Substitutions in a nanobody designed against bacterial thioredoxin

The target is bacterial thioredoxin: MISTSDANFEAEVLQSDVPVLVDFWAEWCGPCKMIAPILDEIAGEFEGRVKVAKLNIDENSTTPPKYGVRGIPTLMLFKNGEVDATQVGALSKSQLVNFLNDNL

The starting nanobody, numbered sequentially rather than by an antibody scheme, is: QLQLVESGGGLVQPGGSLRLSCEASGFKYSIYMSGWYRQAPGKQRELVAYIASDGSTHYADSVKGRFTISRDNAKNTVYLQMNSLRPEDTAIYYCAKGDSPYTGVATIYWGKGTPVTVSS

Folding the sequences together gives this model.
């Protein structure tokens, strides 16, 4: 799982040849911490099909409002530089796998 | 109706102090976090400090040792004590609160802001 930022979001997410699942999170967010290990597992299991990235909303103030993020965790699947699908809230691993399978 | 009302801003000389208050209304359940953010002219909004539901605190490096966040749960109020103020602290200060963890999502609510100006 990679860390992205306002500074590298264009290169790492928008210009990626592989779909990117972006996790918008914050350190104070309990539900965000609950899904972090699940996202690490998903990153390994979907290697080559999706890249998993995280963006800390307290350290990066430009990107979250640009994409209308009002609640966290928010998972956004980017394909070819555009948001393909969005899921708000903590999910189980099976729900996350289903989300990716439905949208990849 | 959820509301966050900030107060305590104003004009102050460098080295001075201000205490910001944020009173919440319309929140029925536990507040996941309470925080202060600021936005200076021409800059992006940045986190200043937060206090989480378990009482733990976090401060931006630029304000550590000068600012203190605290809360009074009986009054649904969070405070930011700002000491040793510098011109760089000039900004509109926004109160923010994260919603209940019971939904598996933390929704962030924002106040309207209170301006702080630090100048001679």
């Amino acid at each position: 799982m990679i860390s992205t930022s306002d500074a590298n979001f264009e290169a790492e997410v928008l210009q990626s040849d592989v779909p990117v699942l972006v996790d918008f999170w914050a350190e104070w967010c309990g539900p965000c911490k609950m899904i972090a290990p699940i996202l690490d597992e998903i990153a390994g299991e979907f290697e080559g099909r999706v890249k998993v990235a995280k963006l800390n909303i307290d350290e990066n103030s430009t990107t979250p409002p640009k994409y209308g993020v009002r609640g966290i965790p928010t998972l956004m699947l980017f394909k070819n530089g555009e948001v393909d699908a969005t899921q708000v809230g903590a999910l189980s691993k099976s729900q996350l796998v289903n989300f990716l399978n439905d949208n990849l | 109706q959820l509301q966050l009302v900030e107060s305590g801003g104003g004009l102050v000389q460098p080295g001075g102090s201000l205490r910001l208050s944020c009173e919440a209304s319309g929140f029925k359940y536990s507040i996941y976090m309470s925080g202060w953010y600021r936005q200076a002219p021409g800059k992006q909004r940045e986190l200043v400090a937060y206090i989480a539901s378990d009482g733990s605190t976090h401060y931006a490096d630029s304000v550590k040792g000068r600012f203190t966040i605290s809360r009074d749960n009986a009054k649904n109020t969070v405070y930011l004590q700002m000491n040793s103020l510098r011109p760089e602290d000039t900004a509109i200060y926004y109160c923010a609160k994260g919603d209940s963890p019971y939904t598996g999502v933390a929704t962030i609510y924002w106040g309207k802001g209170t301006p702080v100006t630090v100048s001679s």

All structures and binding outcomes described here are computed predictions, not measurements.

Round 1 changes binder Tyr32 to Val in CDR1, Tyr50 to Trp in CDR2 and Val105 to Leu in CDR3. Introduced together, these substitutions are a large setback for predicted binding. In the starting design both tyrosines lie against target Trp28, and Val105 meets target Gly71, Ile72 and Val88. The variant cannot be placed reliably on the target, so the cause is unresolved, and the starting design remains the running best.

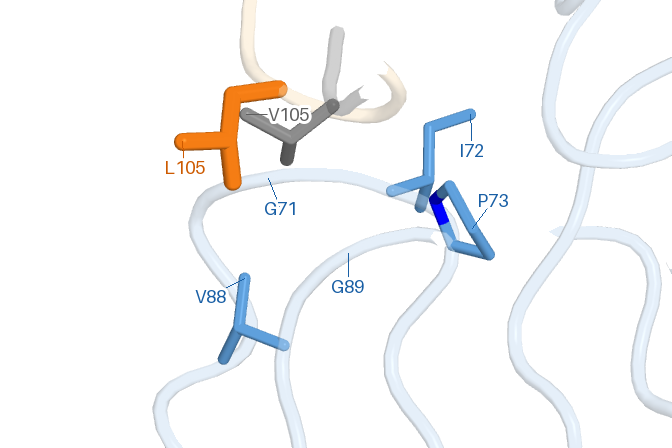
Val105 to Leu near target Gly71, Ile72 and Val88, with the old side chain gray, the new one orange and target residues blue. Only one of the repeated predictions is pictured each time, with dashes for its possible hydrogen bonds; only those that persist from model to model count as bonds in the text.

Round 2 concerns Ala52 to Leu in CDR2, with Val105 to Tyr and Ala106 to Val in CDR3. The set greatly helps predicted binding and is carried forward. Tyr105 keeps the valine's contacts, reaches target Gly89 and hydrogen-bonds to the backbone of target Gly71. Val106 preserves packing on target Trp28 and a backbone hydrogen bond with target Ile72, while Leu52 only grazes Trp28. Elsewhere, binder Gln44 gains contact with target Ser61, and binder Tyr32 stops packing against target Gly30. The ring and hydroxyl of Tyr105 offer a plausible explanation, although no substitution is isolated.

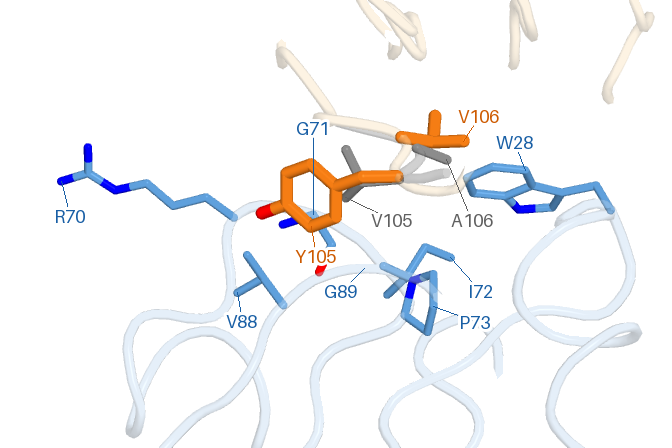
Val105 to Tyr and Ala106 to Val near target Trp28, Gly71, Ile72 and Val88.

In round 3, the prediction for Tyr32 to Met and Met33 to Gly in CDR1, with Val106 to Leu, is severely impaired binding relative to the new running best. All three original side chains touch target Trp28, and no dependable arrangement emerges for the variant. Removing one and reshaping two may dismantle the nonpolar surface around that indole ring.

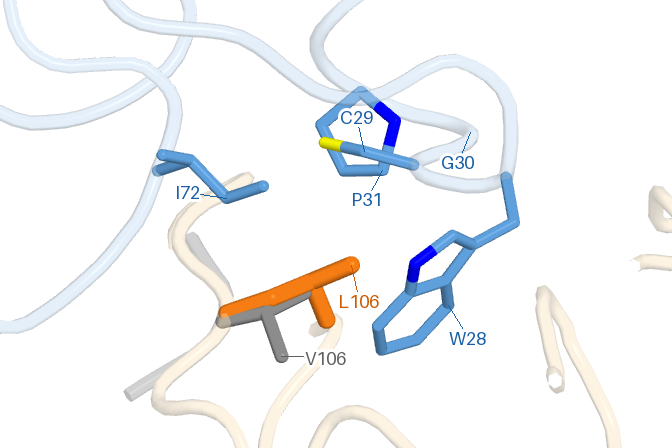
Val106 to Leu near target Trp28, Pro31 and Ile72.

The computed outcome of round 4, Tyr32 to Ile with Leu52 to Gly, is no real change in binding, and neither is retained. Both positions lose steady contact with target Trp28, and the hydrogen bond from Tyr32 to the backbone of target Gly30 disappears. These interactions therefore seem dispensable here.

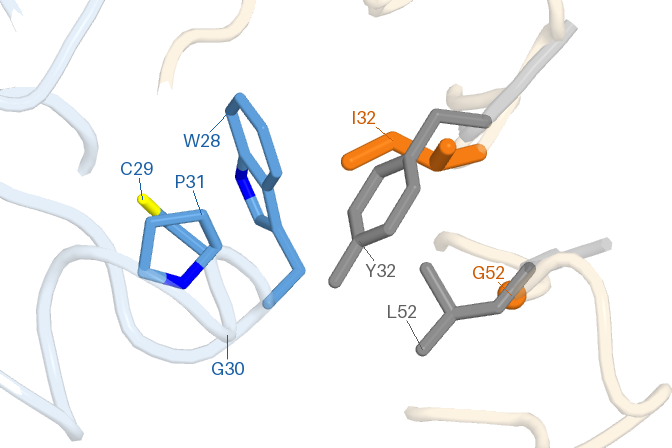
Tyr32 to Ile and Leu52 to Gly near target Trp28 and Gly30.

Introduced alone in round 5, Val106 to Tyr is a major setback for modelled binding. The tyrosine keeps the valine's contacts and extends to target Cys29 and Pro31, but binder Tyr32 loses its bond to target Gly30 and binder Gln44 leaves target Ser61. The ring may be too bulky for this site, shifting the binder even as it touches more of the target.

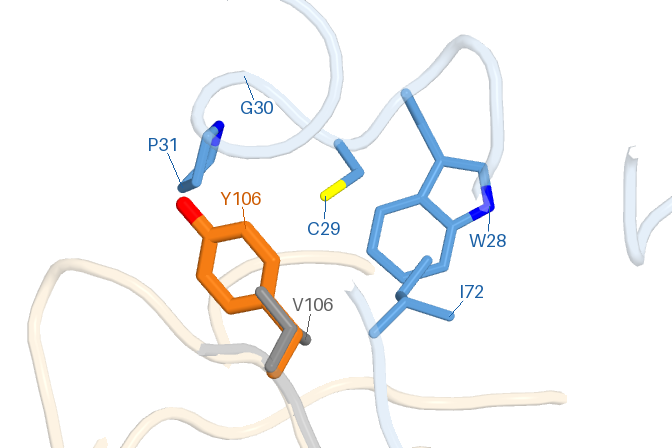
Val106 to Tyr near target Trp28, Cys29, Pro31 and Ile72.

Round 6 turns to Tyr50 to Met and, in CDR3, Ile108 to Gln. The pair badly hurts predicted binding. In the running best both residues flank target Trp28, and Ile108 pairs its backbone with that of target Arg70. The variant's placement is uncertain, but a polar amide is plausibly a poor replacement for hydrocarbon beside the indole.

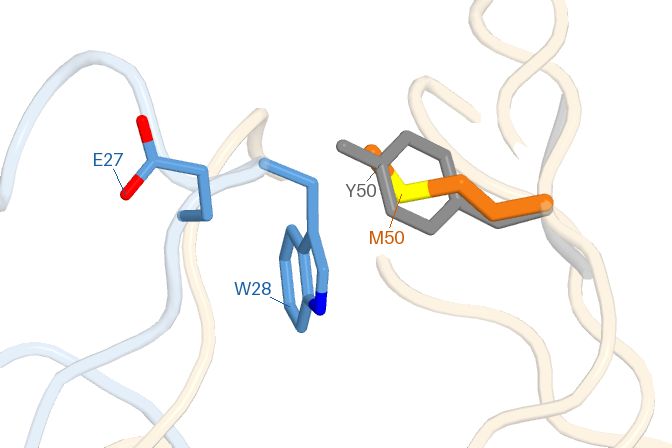
Tyr50 to Met, overlaid on the earlier pose, near target Glu27 and Trp28.

For Met33 to Phe with Tyr50 to Phe, round 7 predicts essentially unaltered binding, and the running best stands. Both phenylalanines take over the packing against target Trp28. Binder Ile108 gains contact with target Ile72, while binder Gln44 loses target Ser61. Other nonpolar groups appear acceptable here, and the Tyr50 hydroxyl seems unnecessary.

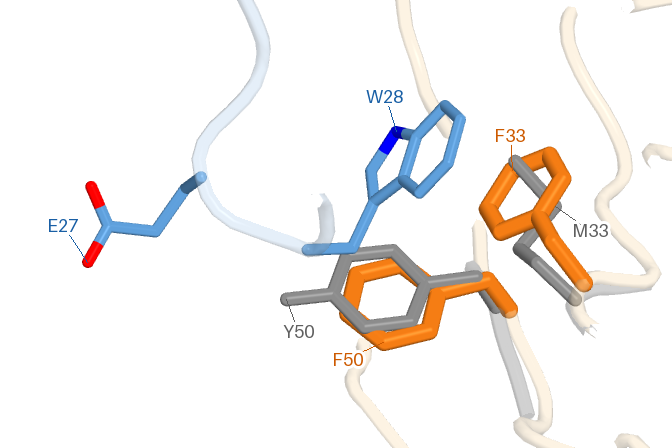
Met33 to Phe and Tyr50 to Phe near target Glu27 and Trp28.

The expected outcome of Tyr50 to Asn in round 8 is no appreciable change in binding, and it is not adopted. The smaller, polar asparagine only brushes target Trp28, and contacts elsewhere shift as in round 7. This single substitution suggests that the ring at position 50 contributes little, despite sitting in the interface.

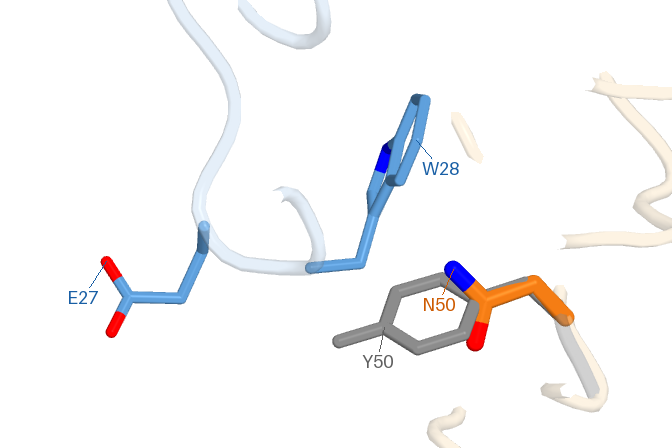
Tyr50 to Asn near target Glu27 and Trp28.

Made together in round 9, Tyr50 to Phe and Tyr105 to Thr are a large setback for predicted binding. No well-defined complex results. Because Phe50 is tolerated in round 7, suspicion falls on Thr105, which is probably too short to reproduce the tyrosine's coverage of target Gly71, Ile72, Val88 and Gly89.

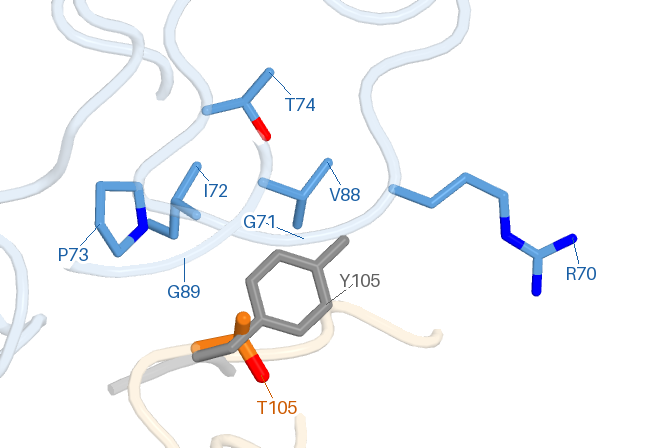
Tyr105 to Thr near target Gly71, Ile72, Val88 and Gly89.

Round 10 examines Tyr32 to Trp with Gly104 to Asn in CDR3. The combination hurts modelled binding. Trp32 rests on target Pro31, giving up the tyrosine's interactions with target Trp28 and Gly30. Asn104 keeps the backbone pairing with target Ala90 and adds packing and another hydrogen bond there, while binder Val106 reaches Pro31. The added contacts bring no net benefit, and either substitution could be responsible.

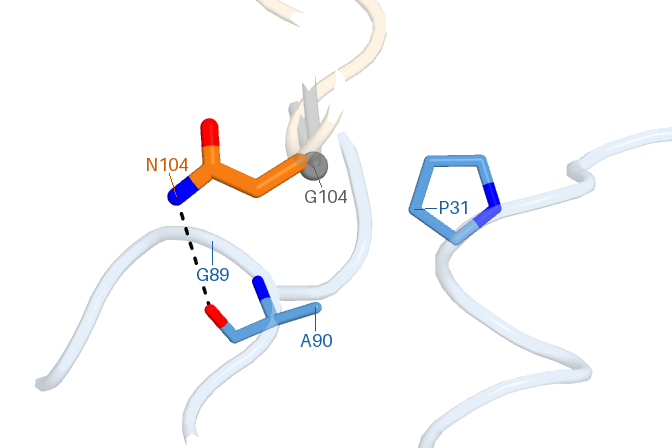
Gly104 to Asn near target Pro31, Gly89 and Ala90.

In round 11, the prediction for Met33 to Asp, Gly104 to Val and Tyr105 to Leu is greatly impaired binding. The variant has no trustworthy position on the target. Possible causes include a charge replacing methionine beside target Trp28, a branched residue constraining the backbone at target Ala90, and loss of the tyrosine's bond to target Gly71.

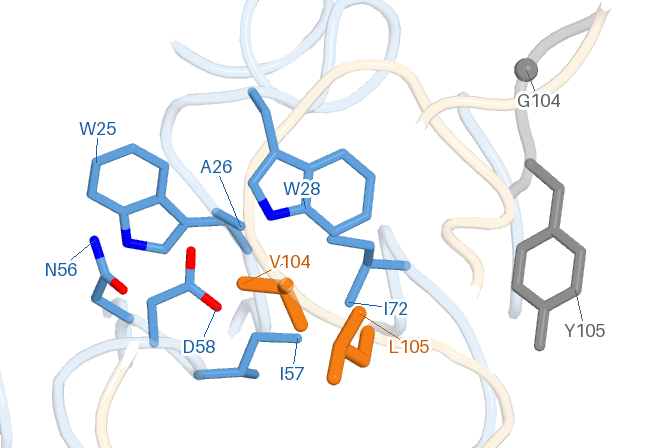
Gly104 to Val and Tyr105 to Leu, overlaid on the earlier pose, with target Trp28, Asp58 and Ile72.

The computed outcome of round 12, comprising Gly104 to Ile, Tyr105 to Ser and Ile108 to Val, is a large loss of binding. The original CDR3 residues contact the target from Ala90 across to Arg70 and Trp28, whereas the new contacts cannot be assigned. The set adds bulk where there is no side chain and trims two that provide packing, and any of these changes could matter.

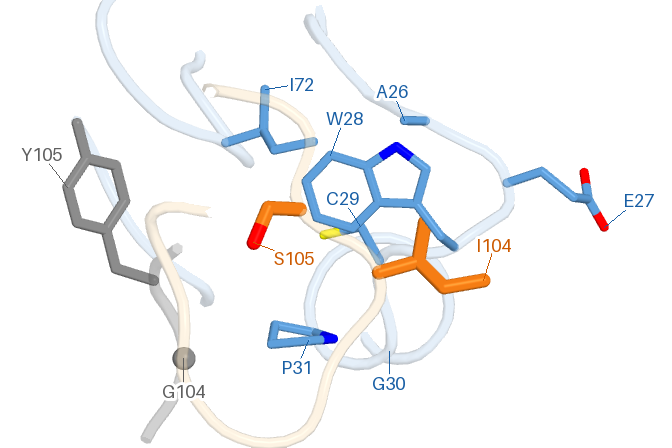
Gly104 to Ile and Tyr105 to Ser, overlaid on the earlier pose, with target Trp28, Pro31 and Ile72.

Introduced in round 13, Tyr50 to Leu and Ile108 to Tyr are a severe setback for predicted binding. Both positions previously adjoin target Trp28, and the variant's binding geometry is unclear. Since position 50 accepts phenylalanine and asparagine, the likelier cause is a tyrosine ring that does not fit the space occupied by Ile108.

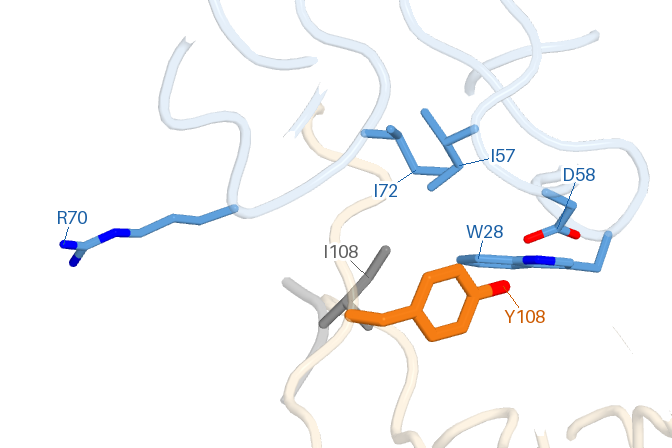
Ile108 to Tyr, overlaid on the earlier pose, near target Trp28, Arg70 and Ile72.

Round 14 considers Tyr32 to Ile with Tyr105 to Trp. This pair hurts expected binding. Trp105 retains only the contact with target Gly89, losing the Gly71 hydrogen bond and the remaining packing, while Ile32 skims target Trp28. New contacts from binder Val106 to target Pro31 and binder Ile108 to target Ile72 do not compensate. Given the tolerance of Ile32 in round 4, aromatic character alone seems insufficient at position 105.

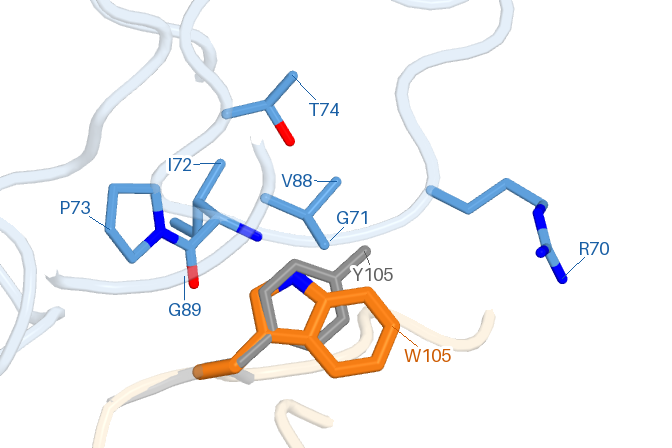
Tyr105 to Trp near target Gly71, Ile72, Val88 and Gly89.

For Tyr32 to Gly, Tyr50 to Arg and Leu52 to Ile, round 15 predicts strongly impaired binding. Gly32 makes no lasting contact, and Ile52, like leucine, lies at the fringe of target Trp28. Arg50 stays against Trp28 and forms a salt bridge with target Asp58. The cost of partly burying a charge, or added flexibility in CDR1, may outweigh that ion pair.

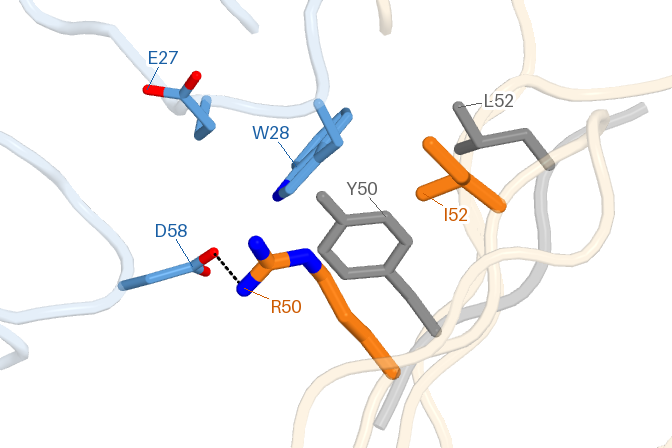
Tyr50 to Arg and Leu52 to Ile near target Glu27, Trp28 and Asp58.

The modelled outcome of round 16, Tyr32 to Ile with Ser100 to Leu in CDR3, is a gain in binding, and both enter the running best. Ile32 lies against target Trp28 without the former Gly30 bond. Leu100 lightly touches target Pro31, where serine has no steady contact. Binder Val106 also reaches Pro31, and binder Ile108 adds target Gly71 and Ile72. Broader nonpolar packing may explain the gain, although Leu100 is not tested alone.

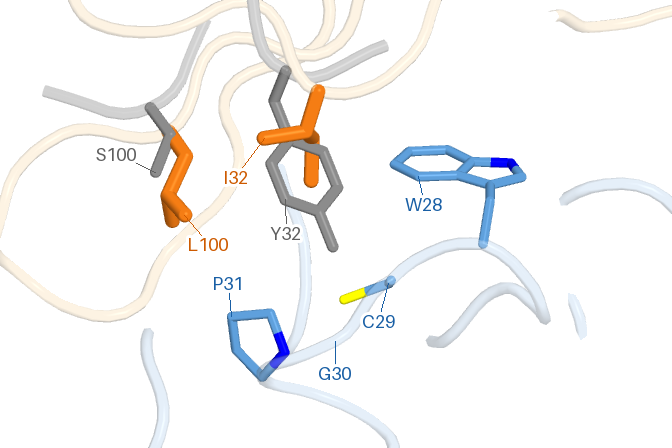
Tyr32 to Ile and Ser100 to Leu near target Trp28 and Pro31.

Introduced into this running best in round 17, Ile32 to Trp is a setback for predicted binding. The tryptophan maintains packing with target Trp28 and adds a hydrogen bond to its backbone, so the contacts do not explain the decline.

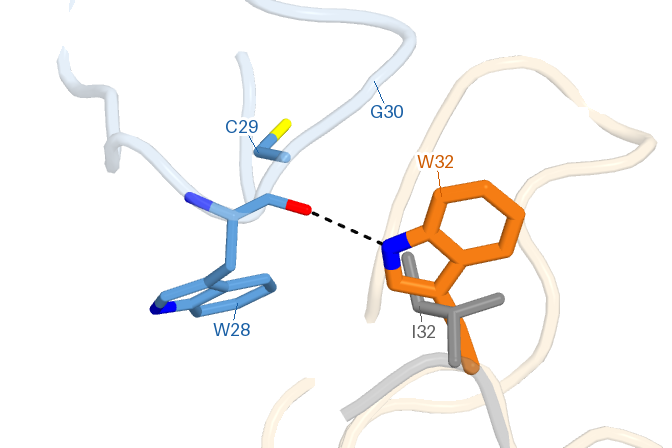
Ile32 to Trp near target Trp28, Cys29 and Gly30.

Round 18 takes up Gly104 to Tyr and Ile108 to Asp. Together they sharply hurt computed binding, and no credible complex is obtained. Aspartate puts a charge where isoleucine meets target Trp28, Gly71 and Ile72, while tyrosine may crowd the backbone pairing with target Ala90. Their effects cannot be separated.

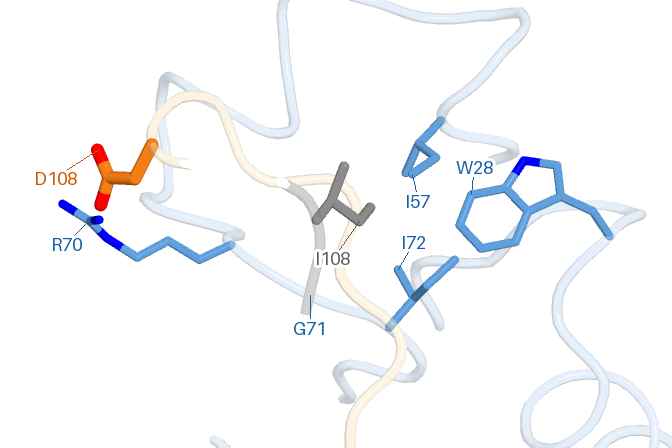
Ile108 to Asp, overlaid on the earlier pose, near target Trp28, Arg70 and Ile72.

In round 19, the prediction for Pro101 to Asp in CDR3 is improved binding, and the substitution is kept. Neither residue touches the target steadily. However, binder Thr103 gains a backbone hydrogen bond with target Ala90, while binder Ile108 loses contact with target Ile72. The effect is probably indirect, with removal of the rigid proline letting the loop settle differently.

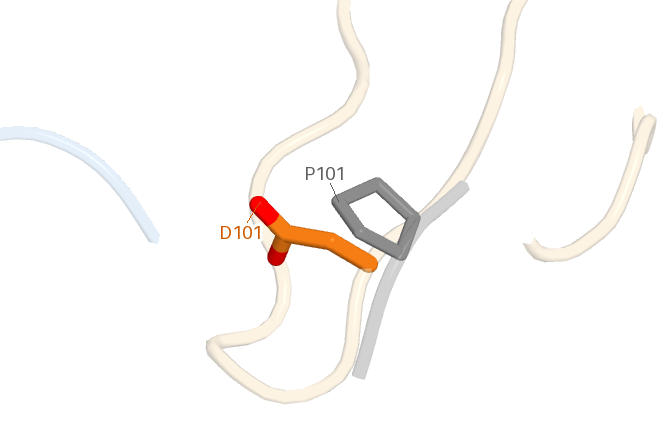
Pro101 to Asp, with no target residue close enough to be drawn.

The round 19 variant ranks best overall, with predicted binding far better than that of the start and a confidently modelled interface. It carries Tyr32 to Ile, Ala52 to Leu, Ser100 to Leu, Pro101 to Asp, Val105 to Tyr and Ala106 to Val.

Its sequence is: QLQLVESGGGLVQPGGSLRLSCEASGFKYSIIMSGWYRQAPGKQRELVAYILSDGSTHYADSVKGRFTISRDNAKNTVYLQMNSLRPEDTAIYYCAKGDLDYTGYVTIYWGKGTPVTVSS

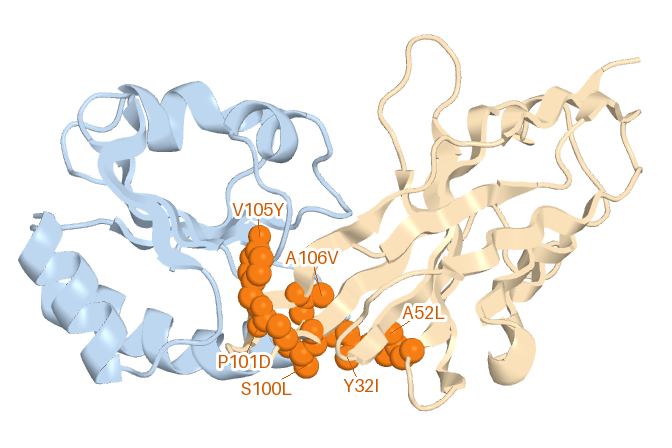
The final complex, with the target pale blue, the binder pale orange and side chains that differ from the start as orange spheres.

Against this target, the predictions favor a binder that surrounds target Trp28 with largely nonpolar side chains and pairs its CDR3 backbone with the neighboring target loops. Binder Ile32, Met33, Tyr50, Val106 and Ile108 contact the tryptophan, while Leu100 and Val106 cover target Pro31. Backbone hydrogen bonds join binder Thr103 and Gly104 to target Ala90, Val106 to target Ile72, and Ile108 to target Arg70. In the binder framework, which is not varied, Tyr37 and Leu47 meet target Asp58, Gln44 bonds to target Ser61 and Thr62, and the Arg45 backbone also bonds to Ser61.

The favored CDR3 has tyrosine at 105 for both packing and hydrogen bonding, compact valine at 106, isoleucine at 108 and glycine at 104, together with leucine at 100 and aspartate in place of proline at 101. Elsewhere there is more latitude: position 32 accepts isoleucine or tyrosine, 33 methionine or phenylalanine, and 50 tyrosine, phenylalanine or asparagine. Single substitutions argue against tryptophan at 32 and tyrosine at 106. Replacing Gly104, Tyr105 or Ile108, or placing a charge beside target Trp28, is also disfavored, although that evidence comes only from combined substitutions.